# Minibinder variants against a Paraburkholderia bAvd-like domain-containing protein

Target, a bAvd-like domain-containing protein from Paraburkholderia: MALHTTLPIYRAAEDLLAVVTDVVANTQRDFKRLIGERIITCCVDIIDCVYLANVAQDKTPHLVKMIARLNTINSLIRHGMNTRKIHGKAYGRVVELTTSIGKQANGWKKSAGNRPLHGGQGFHG

Starting binder: DDFDYDFYERMFKRLKKMYKKYGLSLDGLKPFKKSFKKAIDTDDPPKVWKLFIKFLKKVVKEILKA

Computed backbone of the complex, before any changes:
Amino acid sequence: MALHTTLPIYRAAEDLLAVVTDVVANTQRDFKRLIGERIITCCVDIIDCVYLANVAQDKTPHLVKMIARLNTINSLIRHGMNTRKIHGKAYGRVVELTTSIGKQANGWKKSAGNRPLHGGQGFHG
Amino acid sequence: DDFDYDFYERMFKRLKKMYKKYGLSLDGLKPFKKSFKKAIDTDDPPKVWKLFIKFLKKVVKEILKA
């Protein structure tokens, strides 16, 4: 099993955090505190989801969470652009990365769905 | 089991650069580095990762407060 840090999707998630942090840090204080913090937290959640999906037998919940976080980032960054808090070029940089991660996450989810899950006898939920 | 120590060292270097860029004192990273080294000694890779993620969330929140 390869370490999650060697995965292409992990590298993309690191790049996303770096880009988003720089974009958000250059926004108005109100936007940073109300919207920006949420966007960056989603980026960290995505990084964590890559680790969790890599080590878990049932990868699907973590990949679903990752995709949900990507959707949240896209919605909030679009709001920032529409309200002129985020420059269109910065918006484009972020969406390029979230799209790339999304394609990889969906491909991973499809591959994981083809693989038998662990026996599951101990799970009640 | 082998940790990717080089990964964590690279990440610490990136966090230090971010702190400098946003005017934060590097002293804020000392407690994490100490706790992280101790966690590595417990030979528990999942615990080390969870500590790293928790710290990363704290770092980004501190950057936004600057």

All structures and binding effects were computed rather than measured.

## Helix 3 and its flanks

The first variant carried Arg14→Gln/Pro46→Arg/Leu64→Glu/Lys65→Asn. In binder helix 1, Arg14 had formed a salt bridge with target Glu14. In helix 3, Pro46 had grazed target Tyr51, Leu64 had nestled against target Val24, Lys32, Glu37 and Ile40, and Lys65 had lacked a partner. The predicted interface was far worse, and the starting binder remained the working design. The pose shifted, the Arg14 bridge disappeared, and Glu64 lay beside target Glu37, suggesting that repulsion had replaced hydrophobic packing.

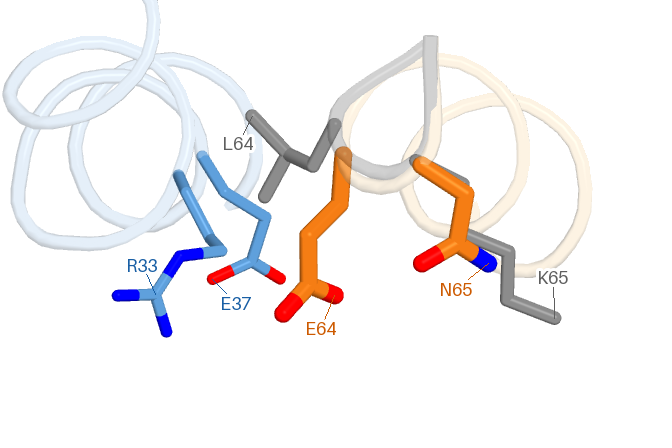
Leu64→Glu/Lys65→Asn near target Arg33 and Glu37, with the old binder overlaid on the new pose, old side chains gray, new ones orange and target residues blue. Only one of the repeated predictions is pictured each time, with dashes for its possible hydrogen bonds; the text counts only contacts that most of the models share.

Met18→Glu/Lys50→Leu/Ile53→Leu/Ala66→Pro altered Met18, which had touched target Thr21, and Ile53, which had spanned target Val44 and Asp48. The complex was predicted to form less readily. Glu18 made no lasting contact and Leu53 kept only target Asp48, so lost nonpolar packing may have outweighed the new contact of terminal Pro66 with target Arg29.

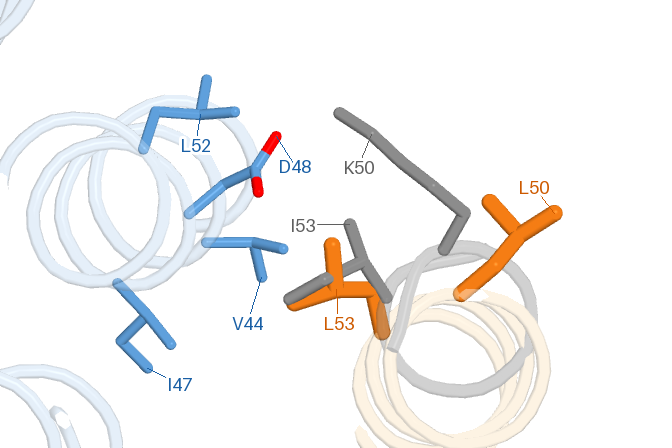
Ile53→Leu/Lys50→Leu with target Val44, Ile47, Asp48 and Leu52.

In Phe3→Glu/Lys57→Met/Val59→Ala/Ala66→Gln, only Lys57 of helix 3 had been firmly engaged, lying against target Val44 and pairing with target Asp45. Predicted binding improved, and this variant became the working design. Met57 gave up the salt bridge but covered target Thr41 and Val44, whose methyl groups plausibly suited a flexible nonpolar chain. Its contribution was not isolated.

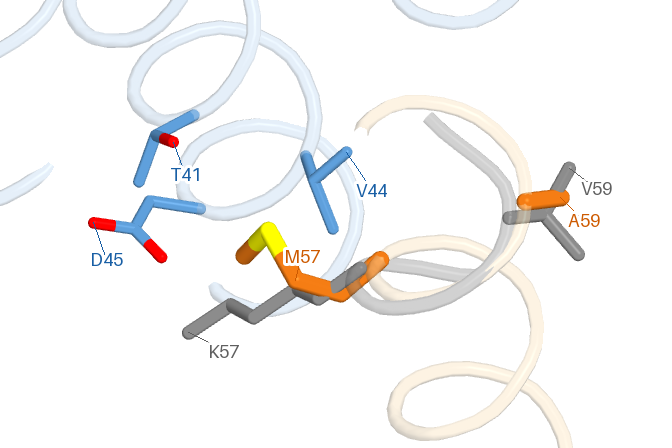
Lys57→Met/Val59→Ala with target Thr41, Val44 and Asp45.

## Helix 1 and the chain ends

Glu3→Tyr/Gln66→Arg replaced an unengaged helix 1 residue and the terminal residue, which had brushed target Lys32. Compared with the working design, the variant showed little change in computed affinity and was not kept. Tyr3 reached target Met1, Leu3 and Tyr51 and hydrogen-bonded to target His4 and Asn54. These contacts did not explain the absence of a gain.

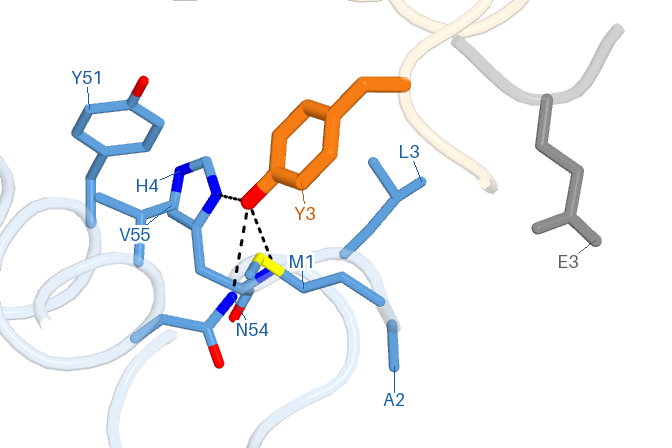
Glu3→Tyr with target Met1, Leu3, His4, Tyr51 and Asn54, the old binder overlaid on the new pose.

Before Asp4→Phe/Arg10→His, both in helix 1, Asp4 had lacked a partner and Arg10 had skimmed target Thr5. The pair was modelled as roughly binding-neutral and was set aside. His10 rested on target Thr5 and hydrogen-bonded to target Glu14, perhaps gaining little over bonds to water.

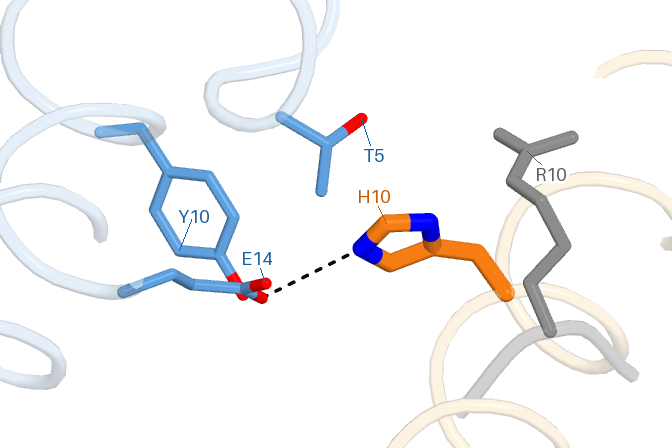
Arg10→His with target Thr5, Tyr10 and Glu14.

Glu3→Met/Phe7→Val/Arg14→Pro/Met57→Leu changed Phe7, against target His4, Arg14, now only loosely near target Glu14, and Met57, over target Thr41 and Val44. Predicted affinity was about unchanged, and the working design stood. Leu57 retained target Val44, while none of the new helix 1 residues held a contact. Tolerance even of helix-disrupting proline suggested that this stretch contributed little.

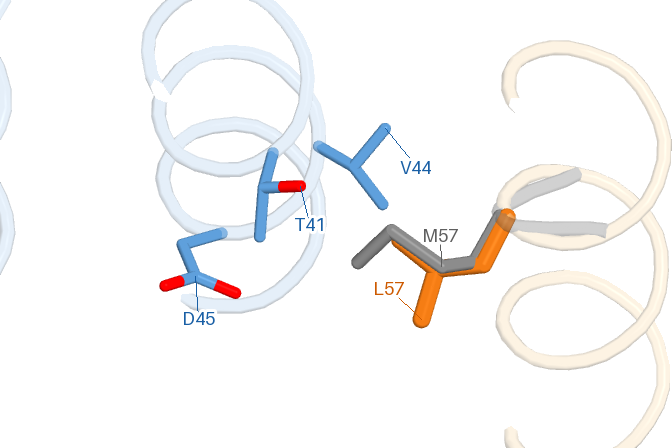
Met57→Leu with target Thr41, Val44 and Asp45.

## The C-terminal half of helix 3

In Pro46→Ala/Phe52→Tyr/Leu56→Asn/Leu64→Phe, the first two positions had made only glancing contacts. Leu56 had covered target Leu17 and Val44, and Leu64 had occupied its site between target Val24 and Glu37. The modelled interface was far poorer than the working design's. Tyr52 hydrogen-bonded to target Glu14, but Asn56 scarcely reached target Leu17 and Phe64 lost target Lys32. A polar amide facing hydrophobic residues was one likely cost.

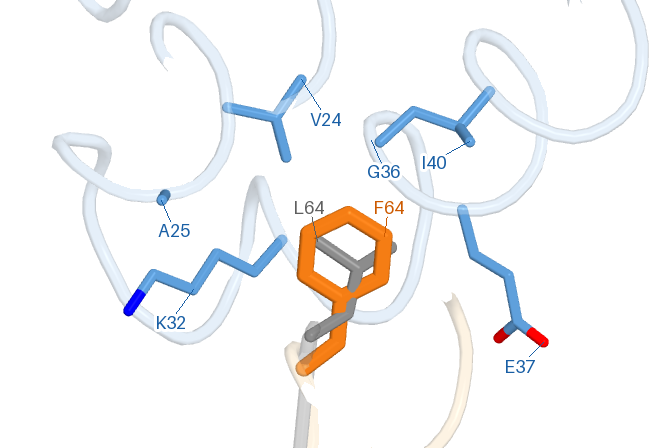
Leu64→Phe with target Val24, Lys32, Glu37 and Ile40.

Asp4→Ala/Arg14→Phe/Met57→Trp/Gln66→Leu replaced Met57, on target Thr41 and Val44, and three residues with little or no contact. The complex was expected to form less readily. Phe14, Trp57 and Leu66 all added packing, but binder Ile63 lost target Thr21 and binder Leu64 lost target Glu37. The added bulk may have unseated the end of helix 3.

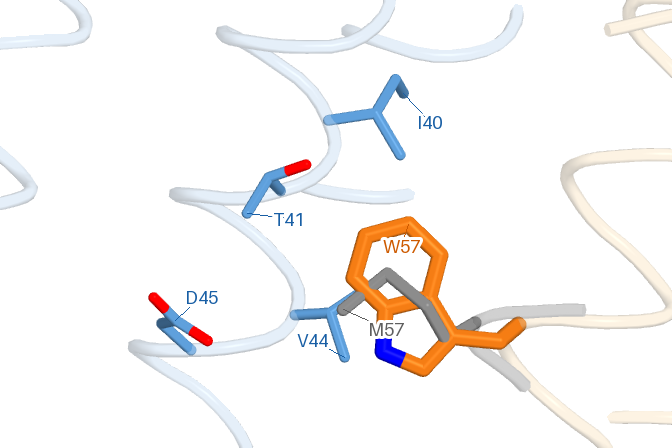
Met57→Trp with target Ile40, Thr41, Val44 and Asp45.

Tyr22→Lys/Phe52→Val/Leu64→Gln/Gln66→Glu altered the Leu64 site along with Tyr22 of helix 1, which had touched target Thr21 and hydrogen-bonded to target Asp22. Predicted binding worsened sharply. The binder could not be placed reliably, so loss of hydrophobic anchoring was only a tentative explanation.

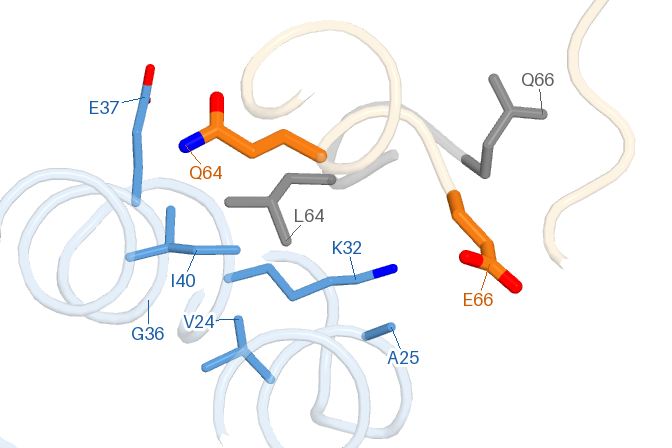
Leu64→Gln/Gln66→Glu overlaid on the earlier pose, with target Val24, Lys32, Glu37 and Ile40.

Lys21→Tyr/Leu64→His changed the same leucine and a helix 1 lysine that had grazed target Asp22. The variant showed a large loss of predicted affinity. Again no dependable pose emerged, although a polar ring could plausibly substitute poorly for an aliphatic chain.

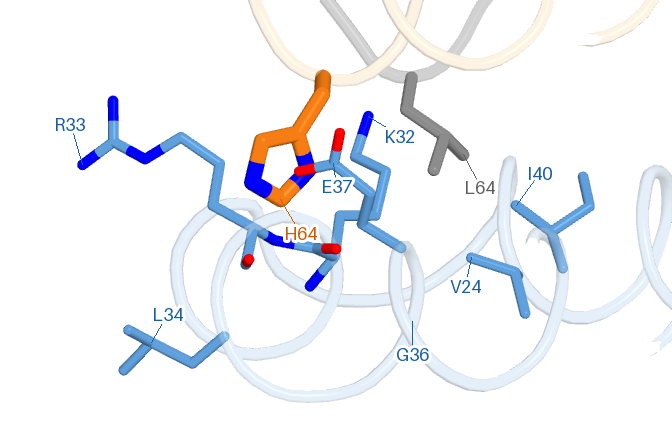
Leu64→His overlaid on the earlier pose, with target Val24, Lys32, Glu37 and Ile40.

## The N-terminal end of helix 3

Met11→Leu/Pro46→Val replaced an unengaged helix 1 residue and the proline lightly touching target Tyr51. The pair was predicted to help binding and joined the working design. Leu11 made no stable contact, and Val46 only brushed target Tyr51, Leu52 and Val55. However, binder Phe7, Trp49 and Lys50 gained packing on target Tyr51, Asp48 and Leu52, respectively, suggesting an indirect benefit from better-seated helices.

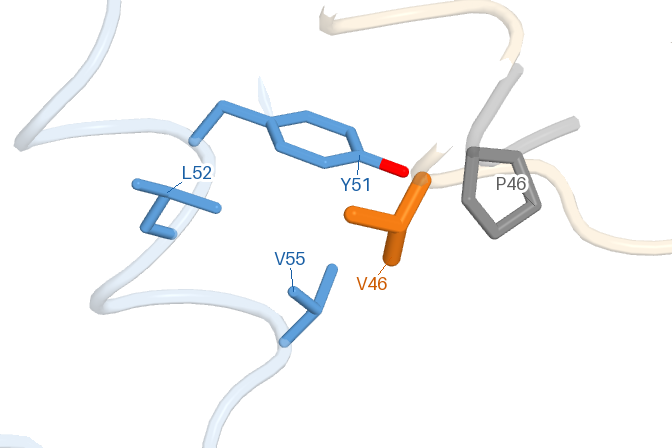
Pro46→Val with target Tyr51, Leu52 and Val55.

Before Arg14→Phe/Trp49→His, Arg14 had paired with target Glu14, while Trp49 had contacted target His4, Tyr10, Ile47, Asp48 and Tyr51, hydrogen-bonding to the aspartate. Computed affinity turned out lower. Phe14 traded the salt bridge for packing on target Glu14 and Leu17. His49 kept only the hydrogen bond and target Tyr51, probably being too small to fill the indole's site.

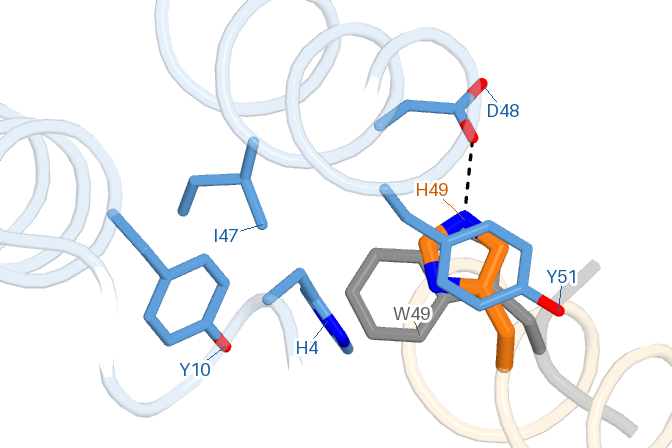
Trp49→His with target His4, Tyr10, Ile47, Asp48 and Tyr51.

Trp49→His/Lys61→Arg changed that tryptophan and a helix 3 lysine that had lain against and paired with target Glu37. The interface was predicted to be worse than the working design's. Arg61 preserved the salt bridge, but the pose moved and His49 again covered less surface, the likelier cause.

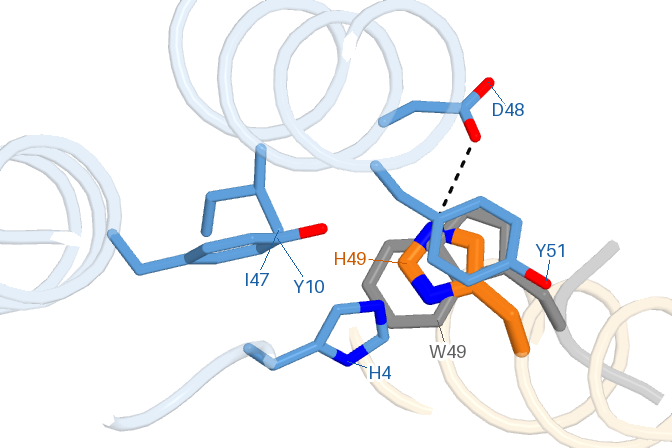
Trp49→His beside target His4, Tyr10, Ile47, Asp48 and Tyr51.

## Both ends of helix 3 and neighboring helix 1

Tyr22→His/Leu64→Phe replaced Tyr22, on target Thr21 and Asp22, and Leu64, then on target Val24, Lys32 and Glu37. The complex was predicted to form far less readily. His22 moved to target Ala25 and Phe64 added target Gly36 and Ile40, but the pose shifted and distant binder Lys50 lost its salt bridge to target Asp48. Accommodating the larger ring may have disturbed the wider interface.

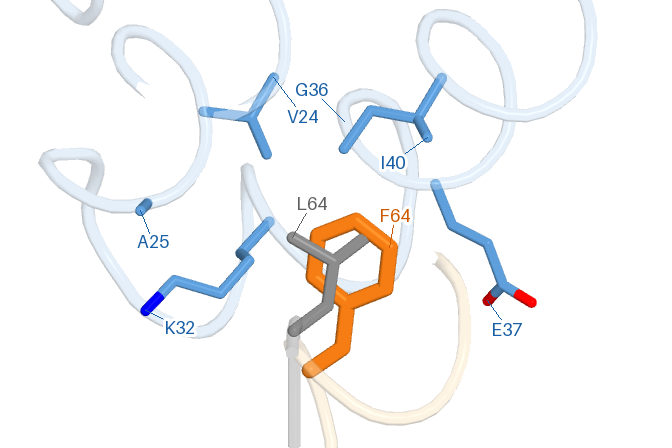
Leu64→Phe with target Val24, Lys32, Gly36, Glu37 and Ile40.

Tyr8→Phe/Trp49→His altered a helix 1 residue without a target partner and the tryptophan spanning target His4 and Tyr51. Modelled binding worsened greatly. Phe8 stayed unengaged, His49 retained only target Asp48 and Tyr51, and packing thinned along helix 3. Losing the indole probably mattered, though the contacts did not clearly explain the steeper decline.

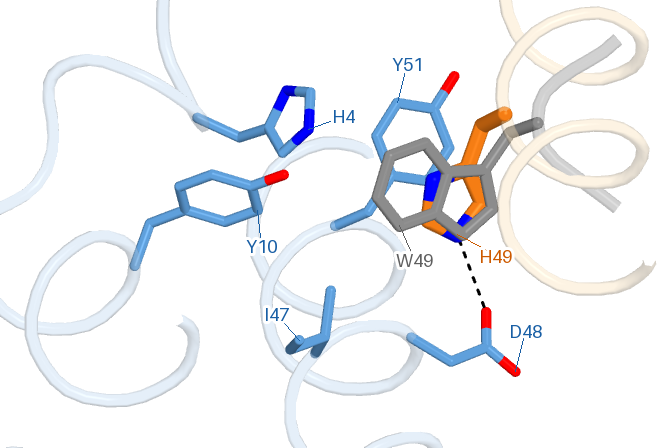
Trp49→His among target His4, Tyr10, Ile47, Asp48 and Tyr51.

Ile53→Leu/Leu64→Met changed Ile53, on target Val44 and Asp48, and the leucine beside target Val24. The variant showed a loss of predicted affinity. Met64 kept the leucine's contacts and added target Ile40, whereas Leu53 again lost target Val44, suggesting that branching mattered at binder position 53.

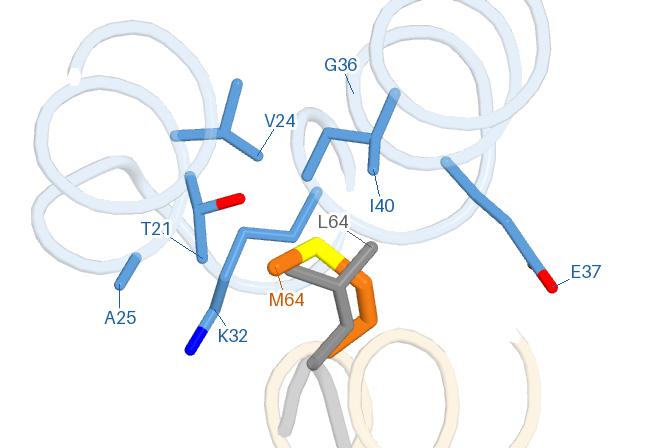
Leu64→Met with target Val24, Lys32, Glu37 and Ile40.

Met18→Asn/Trp49→Asn/Met57→Val/Val60→Tyr replaced the broadly engaged tryptophan, Met18 near target Thr21, and the two residues that together covered target Ile40, Thr41 and Val44. The mutations were predicted to hinder binding. In a shifted pose, Tyr60 reached target Leu17 and Thr21, Val57 lost target Thr41, and Asn49 kept the same contacts as histidine had. The hydrogen bond to target Asp48 again appeared insufficient without the larger ring.

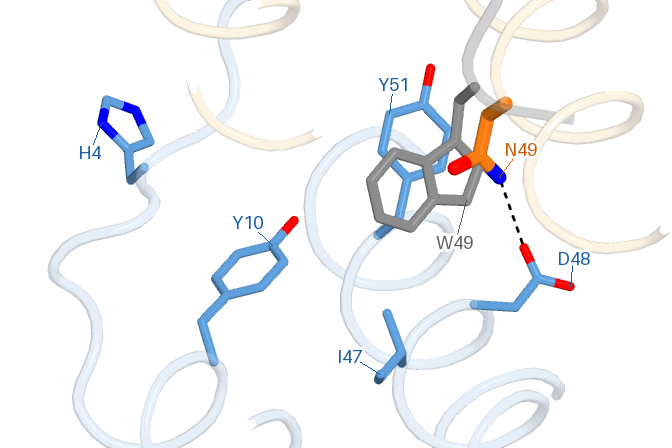
Trp49→Asn with target His4, Tyr10, Ile47, Asp48 and Tyr51.

## The whole interface

The best design carried Phe3→Glu/Met11→Leu/Pro46→Val/Lys57→Met/Val59→Ala/Ala66→Gln. It was predicted to bind far better than the starting binder, through a confidently modelled interface.

Final binder: DDEDYDFYERLFKRLKKMYKKYGLSLDGLKPFKKSFKKAIDTDDPVKVWKLFIKFLMKAVKEILKQ

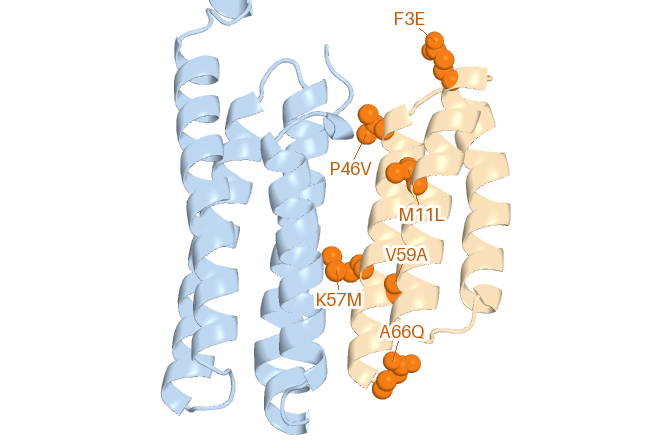
The final complex, with the target pale blue, the binder pale orange and side chains that differ from the start as orange spheres.

The predictions favored a largely hydrophobic helix 3 face, anchored by Trp49, a broad ring that also hydrogen-bonded to target Asp48, and by aliphatic Leu64 beside target Val24. Between them, they favored branched Ile53 and nonpolar Leu56, Met57 and Val60 around target Val44, with leucine apparently tolerated at 57. Binder Lys21, Lys50 and Lys61 complemented target Asp22, Asp48 and Glu37, respectively, while extra contacts from early helix 1 brought no clear predicted gain.

Because mutations always came in groups, these preferences were inferences, best supported at binder positions 49 and 64. The predictions disfavored shrinking Trp49, placing polar, charged or aromatic residues at 64, swapping Ile53 for leucine, making position 56 polar, and adding bulk that gained local contacts at the expense of others.